Nanobody substitutions against a HicA family toxin

The surface in question lay across a few beta strands and a neighboring helix of an addiction module toxin of the HicA family. It offered hydrophobic side chains mixed with polar and charged ones. All structures here were modeled, so every effect on binding is a prediction rather than a measurement.

Target sequence: MTRQQEILKKLRKAARSAGYTFEFSRSGGNHDIYDLDGVMIVVPRHRDINELTAVSIYKAAETKLGEKWWK

Starting nanobody (VHH): QVQLQESGGGLVQAGGSLRLSCAASGGTDVLLAMGWFRQAPGKEREFVAASVLFDGSTYYADSVRGRFTISRDNAKNTVYLEMNSLKPEDTAVYYCAAANAMPRDKFLESFYNFWGQGTQVTVSS

Predicted starting complex, target first:
């Protein structure tokens, strides 16, 4: 399990390092939508997120942050 | 892990109609969009239609616009493709696909990372 706040912290830090914006866009049902410099990414609204879901979120950001950026 | 299950394929005569369904399960809370692609024998897979799950926006390939309709069941993470006025060139394996990211202003099929196994649609003349 990975904390949602850790996922958001990694995304925000990597975006800053790459010179990209990372901003909350809007809420839906059980998830929030973030705008990573023009690419929309869903982040589930849960305190703890399973490992496969966390990796899916990181992979969604690869087009901006690079292949396997979270490793 | 997201799993996609298609249903509703089959044989239909030209001019006829068919309805495909795709149900998503597992890890679906990361999905932004669900849609349909198709691949005819000897051709590359091509985009057919997509629905953005959080706002209901829809997108269609030019070859199917006006004939196909994508819709969604809000409660079930299920999308449907209603195919009307079918033509022999619509014959293909139809794949359900889901995306967990997309550009704010554009549809890009490269963002579809989850795929079903496909369902055959055959349109006879």
């Amino acid at each position: 399990m990975t904390r949602q706040q850790e996922i958001l912290k990694k995304l925000r830090k990597a975006a800053r390092s790459a010179g990209y914006t990372f901003e909350f866009s809007r809420s839906g049902g059980n998830h929030d939508i973030y705008d990573l410099d023009g690419v929309m990414i869903v982040v589930p609204r849960h305190r703890d997120i399973n490992e496969l879901t966390a990796v899916s979120i990181y992979k969604a950001a690869e087009t901006k942050l690079g292949e396997k950026w979270w490793k | 892990q997201v799993q996609l299950q298609e249903s509703g394929g089959g044989l239909v005569q030209a001019g006829g109609s068919l309805r495909l369904s795709c149900a998503a399960s597992g890890g679906t809370d990361v999905l932004l969009a669900m849609g349909w692609f198709r691949q005819a024998p000897g051709k590359e897979r091509e985009f057919v239609a997509a629905s953005v799950l959080f706002d209901g926006s829809t997108y269609y390939a030019d070859s199917v616009r006006g004939r196909f309709t994508i819709s969604r069941d809000n409660a079930k993470n299920t999308v449907y493709l209603e195919m009307n006025s079918l033509k022999p060139e619509d014959t293909a394996v139809y794949y359900c696909a889901a995306a967990n990211a997309m550009p704010r202003d554009k549809f890009l099929e490269s963002f579809y990372n989850f795929w079903g196994q496909g369902t055959q649609v055959t349109v006879s003349s």

Numbering runs sequentially along each chain, with no antibody scheme. Substitutions always refer to the binder, and each round was built on, and compared with, the current lead.

Round 1. The first variant combined p.Val30Asp/p.Leu32Phe/p.Asn100Gly, two changes in CDR1 and one in CDR3. The starting design had no reliable placement on the target, so the old residues had no known partners. Predicted status of the trio: affinity diminished versus the current lead. The variant could not be placed either, and no single change could be blamed.

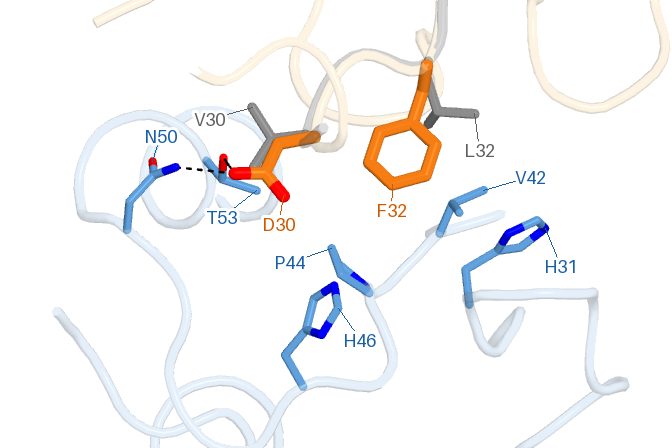
Binder p.Val30Asp/p.Leu32Phe near target His31, Val42 and Pro44, with old side chains in gray, new ones in orange and target residues in blue. In every panel, a dashed line is a polar contact in that particular model; only those that persist from model to model count as bonds in the text.

Round 2. Next, p.Phe54Trp enlarged a CDR2 aromatic whose contacts were unknown. This substitution was expected to leave affinity for the target about intact. The binding mode remained uncertain, and the starting design stayed the lead.

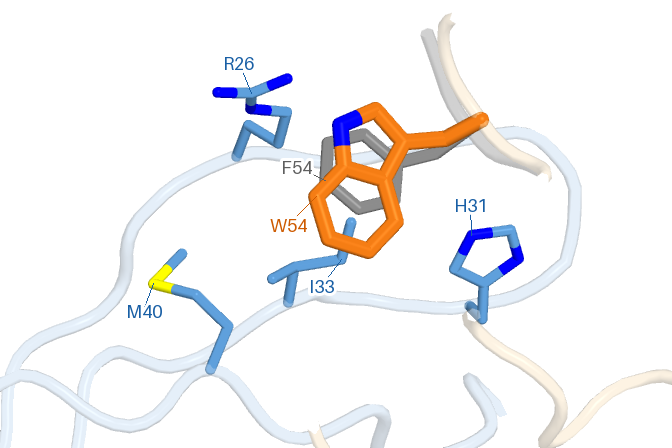
Binder p.Phe54Trp with target Arg26, His31, Ile33 and Met40.

Round 3. In CDR3, p.Asn100Asp/p.Phe114Leu added a negative charge and removed an aromatic ring, at positions with no established partners. Put simply, the pair made this binder stick less tightly in the prediction. No trustworthy complex emerged to show why.

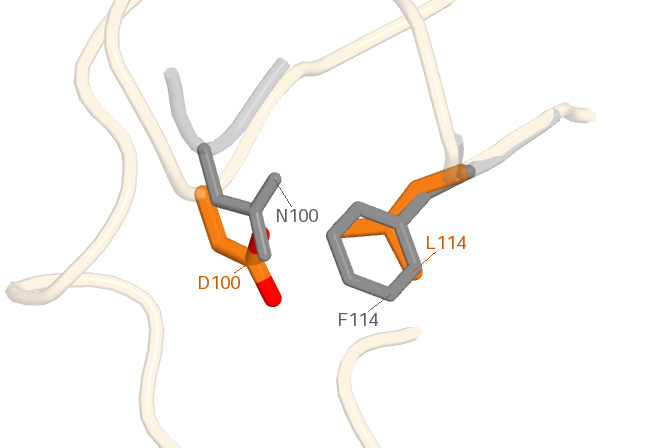
Binder p.Asn100Asp/p.Phe114Leu, with no target residue close enough to draw.

Round 4. With p.Leu32Met, a branched CDR1 hydrophobe, still without assignable contacts, became a more flexible one. Predicted status: affinity roughly retained from the current lead. The chemistry changed little, the placement stayed doubtful, and leucine was kept.

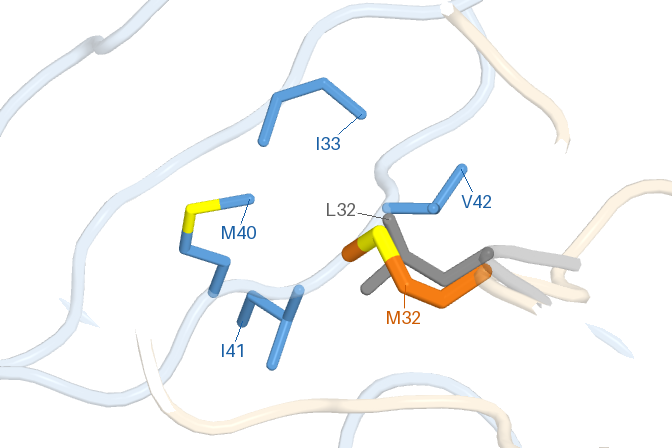
Binder p.Leu32Met beside target Ile33, Met40, Ile41 and Val42.

Round 5. The pair p.Asp55Asn/p.Ala101Gly removed a charge from CDR2 and a methyl group from CDR3, neither with a known partner. It was expected to lower affinity for the target. Glycine can loosen a loop, but without a dependable structure the cause remained open.

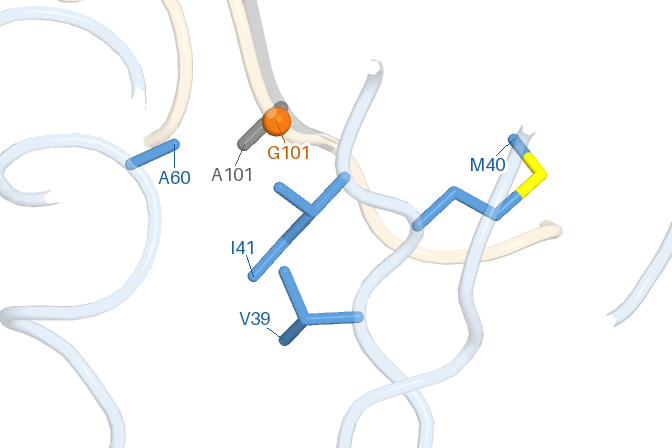
Binder p.Ala101Gly near target Val39, Met40, Ile41 and Ala60.

Round 6. In CDR1, p.Leu31Asn/p.Leu32Val made one leucine polar and shortened its neighbor, again with no prior contacts to go on. In short, the binder was predicted to stick less tightly. Lost hydrophobic surface was a possible reason, though this variant also lacked a credible placement.

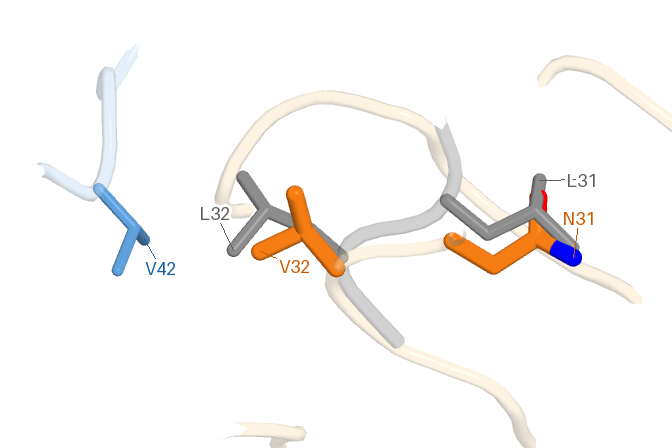
Binder p.Leu31Asn/p.Leu32Val with target Val42.

Round 7. The pair p.Asp55Glu/p.Asn100Arg lengthened the CDR2 acid and put a long basic side chain in CDR3, where neither old residue had defined contacts. Predicted status: affinity improved over the current lead, and both substitutions were carried forward. A well-defined complex appeared, with Glu55 against target Arg26 and Ile33, and Arg100 along Ser56, Lys59 and Ala60 of the target helix. Longer side chains may have helped span the strands and helix, despite the like charges of Arg100 and target Lys59. Their separate contributions were unresolved.

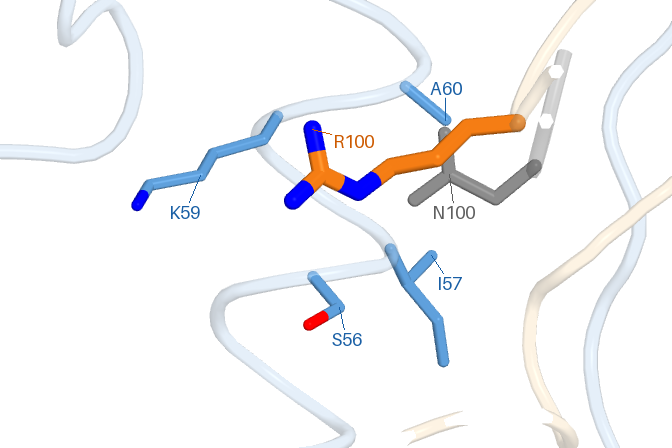
Binder p.Asn100Arg beside target Ser56, Ile57, Lys59 and Ala60.

Round 8. The substitutions p.Leu32Gln/p.Arg100Lys altered Leu32, which rested on target Ile33, Met40 and Val42, and Arg100, which lay along the helix. Together they were expected to lower affinity sharply. The complex was no longer reliably modeled. A polar amide probably suited that hydrophobic patch poorly, although the lysine could also have contributed.

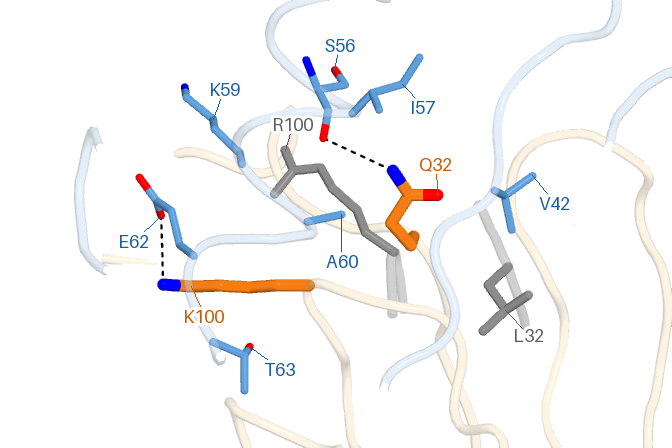
Binder p.Leu32Gln/p.Arg100Lys with target Val42, Ser56, Lys59 and Ala60.

Round 9. On the current lead, p.Phe54Trp replaced a ring that touched target Gly28, His31 and Val42. Put simply, it made the modeled binder stick more tightly, and it was kept. Trp54 lay against target Arg26, Ile33 and Met40. Binder Val30 and Leu53 gained contact with target Val42, while Val30 left target Ser56 and Leu32 left target Ile33. Binder Asp29 traded a backbone hydrogen bond with target His31 for a hydrogen bond to Ser56. Unlike in round 2, the larger ring had a settled interface to join, which may explain the difference.

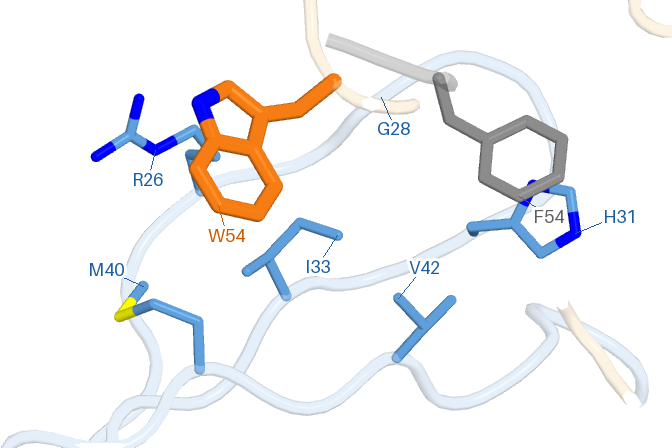
Binder p.Phe54Trp among target Arg26, Gly28, His31, Ile33, Met40 and Val42.

Round 10. In CDR2, p.Leu53Tyr/p.Glu55Asp changed a leucine touching target His31 and Val42, and a glutamate that only grazed target Arg26. Predicted status: affinity greatly diminished versus the current lead. The binder lost its defined placement. Tyrosine may have crowded the strands, aspartate may have been too short, or both.

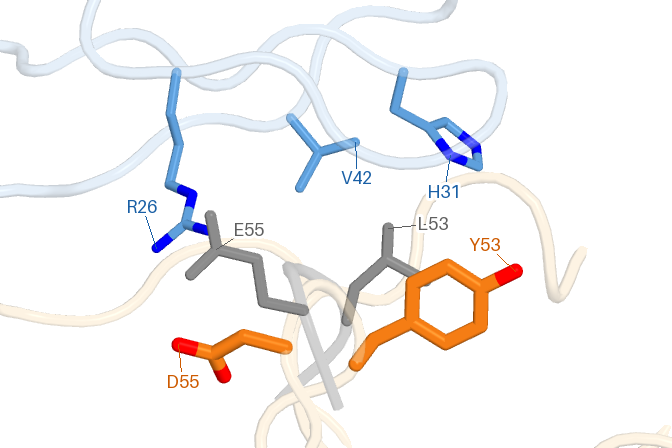
Binder p.Leu53Tyr/p.Glu55Asp near target Arg26, His31 and Val42.

Round 11. Alone, p.Asp29Thr replaced the CDR1 acid that contacted and hydrogen-bonded to target Ser56. It was expected to lower affinity substantially. No dependable complex remained, suggesting that this particular lead relied on Asp29, perhaps through that bond.

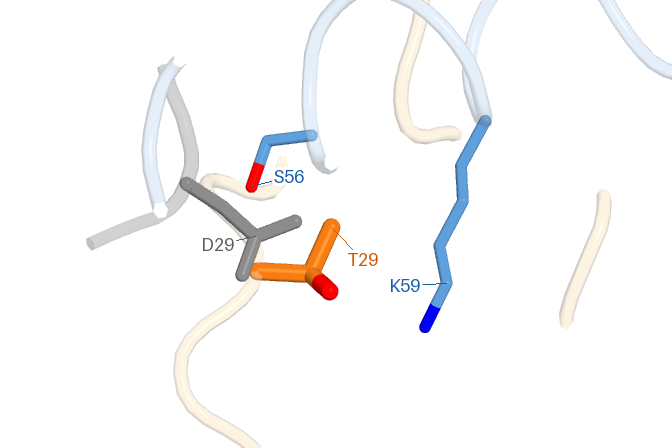
Binder p.Asp29Thr with target Ser56 and Lys59.

Round 12. Next door, p.Thr28Ile swapped a hydroxyl-bearing side chain, resting on target Leu52, for a purely hydrophobic one. In plain terms, the binder was predicted to stick much more tightly, and this became the lead. Yet Ile28 made no consistent contact with the target. Binder Asp29 moved its hydrogen bond from target Ser56 to His31, Val30 shifted from target Val42 to Ser56, Leu32 regained target Ile33, and Leu53 left Val42. The gain therefore seemed indirect, possibly from a reseating of CDR1.

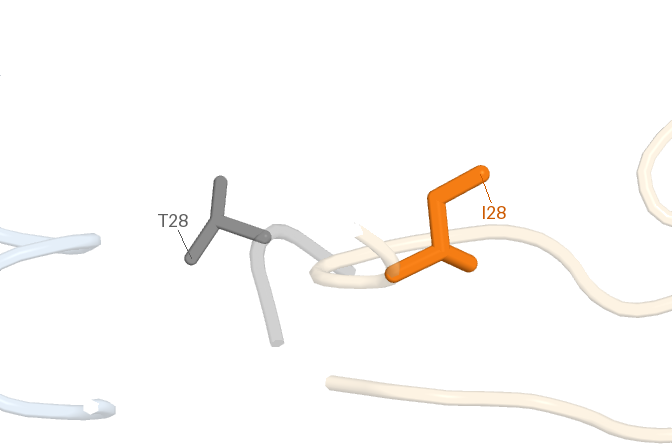
Binder p.Thr28Ile, with no target residue near enough to draw.

Round 13. The triple p.Ile28Thr/p.Asp29Thr/p.Tyr112Val restored threonine at 28, removed the acid bonded to target His31, and shrank a CDR3 aromatic. Neither Ile28 nor Tyr112 had a persistent target partner. Predicted status: affinity improved over the current lead, and all three were carried forward. Thr28 met target Leu52 and Thr53, making a backbone hydrogen bond with the latter, while Thr29 just brushed target Ser56. Binder Val30 moved its packing to target Val42 and made a backbone hydrogen bond with Ser56, and Ala101 reached target Ala60. This design differed from the round 11 variant only by Val112, so that substitution made the difference between them. Val112 had no stable target contact either, so the contacts did not explain it; an effect on CDR3 shape was one possibility.

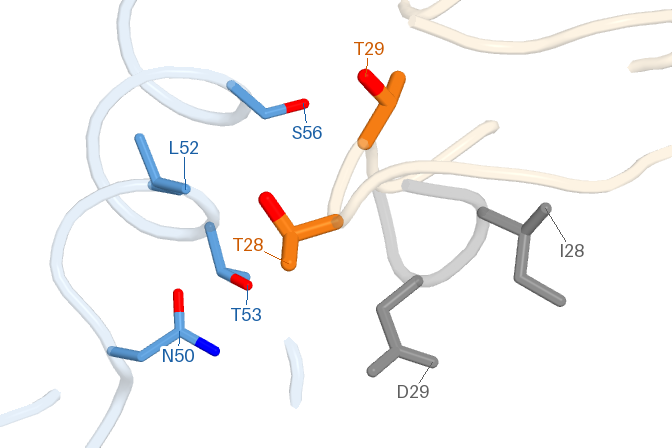
Binder p.Ile28Thr/p.Asp29Thr beside target Asn50, Leu52, Thr53 and Ser56.

Round 14. With p.Arg100Val, a short neutral side chain replaced the arginine lying against target Lys59 and Ala60. This was expected to lower affinity for the target. Val100 kept only Ala60, and binder Val30 lost its backbone hydrogen bond with target Ser56. Arginine's reach along the helix apparently outweighed any repulsion from Lys59.

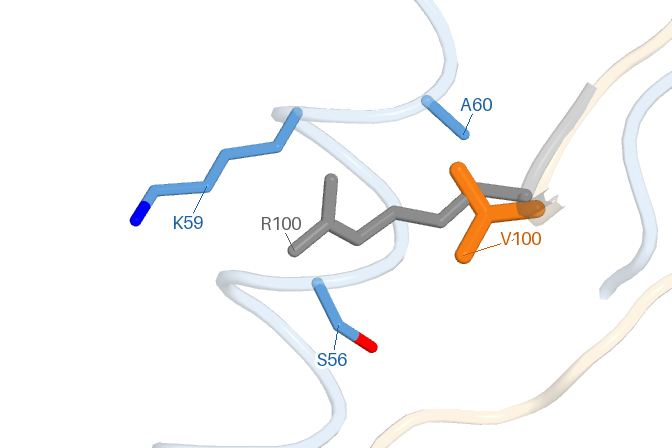
Binder p.Arg100Val with target Ser56, Lys59 and Ala60.

Round 15. The substitution p.Trp54Tyr changed a ring that by now sat against target Gly28, His31 and Val42. Put simply, the binder was predicted to stick about as before. Tyrosine touched the same residues, suggesting that either ring could cover this spot. Tryptophan stayed.

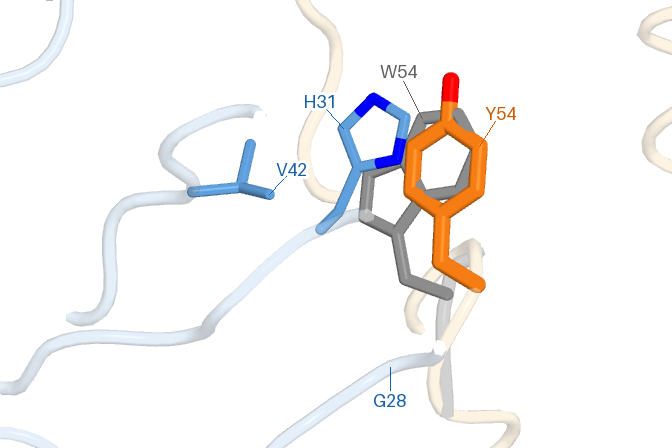
Binder p.Trp54Tyr against target Gly28, His31 and Val42.

Round 16. The triple p.Leu32Pro/p.Glu55Phe/p.Phe111Met touched all three CDRs. Leu32 lay on target Ile33, Met40 and Val42; Glu55 contacted target Ile33 and formed a salt bridge with Arg26; and Phe111 covered target Val39 and Thr63. Predicted status: affinity severely diminished versus the current lead. The model no longer placed the binder reliably. Proline could have distorted CDR1, phenylalanine could not form the salt bridge, and methionine lacked a ring, but their effects could not be separated.

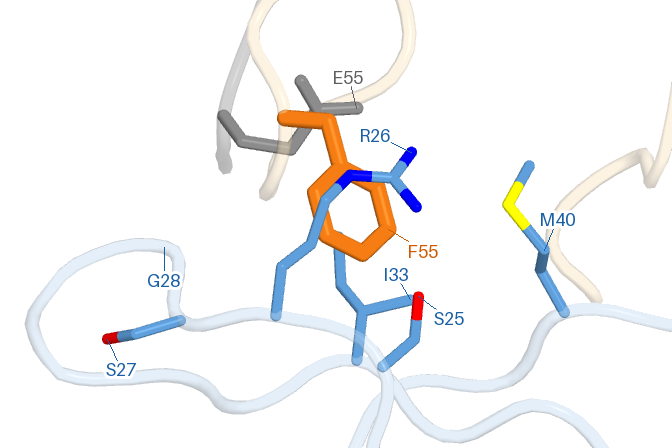
Binder p.Glu55Phe near target Arg26, Ser27, Gly28, Ile33 and Met40.

The best design came from round 13 and carried p.Asp29Thr/p.Phe54Trp/p.Asp55Glu/p.Asn100Arg/p.Tyr112Val. It had a confidently modeled interface and was predicted to bind far better than the start.

Final sequence: QVQLQESGGGLVQAGGSLRLSCAASGGTTVLLAMGWFRQAPGKEREFVAASVLWEGSTYYADSVRGRFTISRDNAKNTVYLEMNSLKPEDTAVYYCAAARAMPRDKFLESFVNFWGQGTQVTVSS

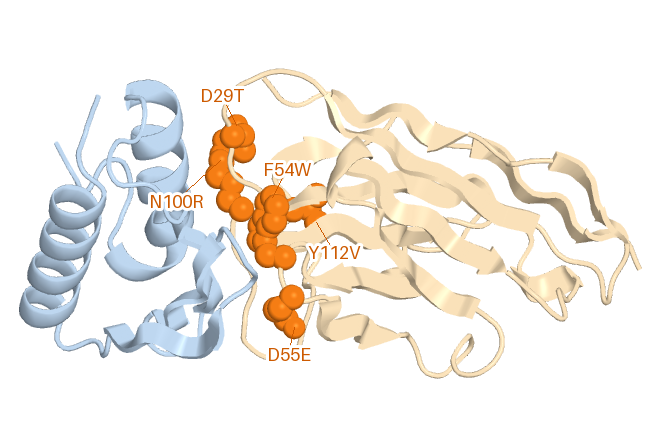
The final complex, with the target in pale blue, the binder in pale orange and side chains that differ from the start as orange spheres.

On the target's strands, the predictions favored hydrophobic cover: binder Val30 on Val42 and Pro44, Leu32 on Ile33, Met40 and Val42, and tryptophan or tyrosine at 54 over Gly28, His31 and Val42. Binder Glu55 supplied a long acid for target Arg26. In CDR3, which kept these residues throughout, Met102 and Arg104 made backbone-to-backbone hydrogen bonds with target Met40 and Gly38, respectively, and Arg104 formed a salt bridge with target Asp35.

Along the target's helix, the models favored the long Arg100 over Lys59 and Ala60, with small Ala101 beside it and aromatic Phe111 on target Val39 and Thr63. Binder Thr28 and Val30 added backbone hydrogen bonds with target Thr53 and Ser56. Positions 28, 29 and 112 were best judged together, since Thr29 fared well with Val112 and poorly with Tyr112.

The predictions argued against shortening Arg100 to valine merely to remove a like charge. They also cautioned against glutamine or proline at 32, tyrosine at 53, and a shorter or uncharged residue at 55, although those substitutions were only tried in combination.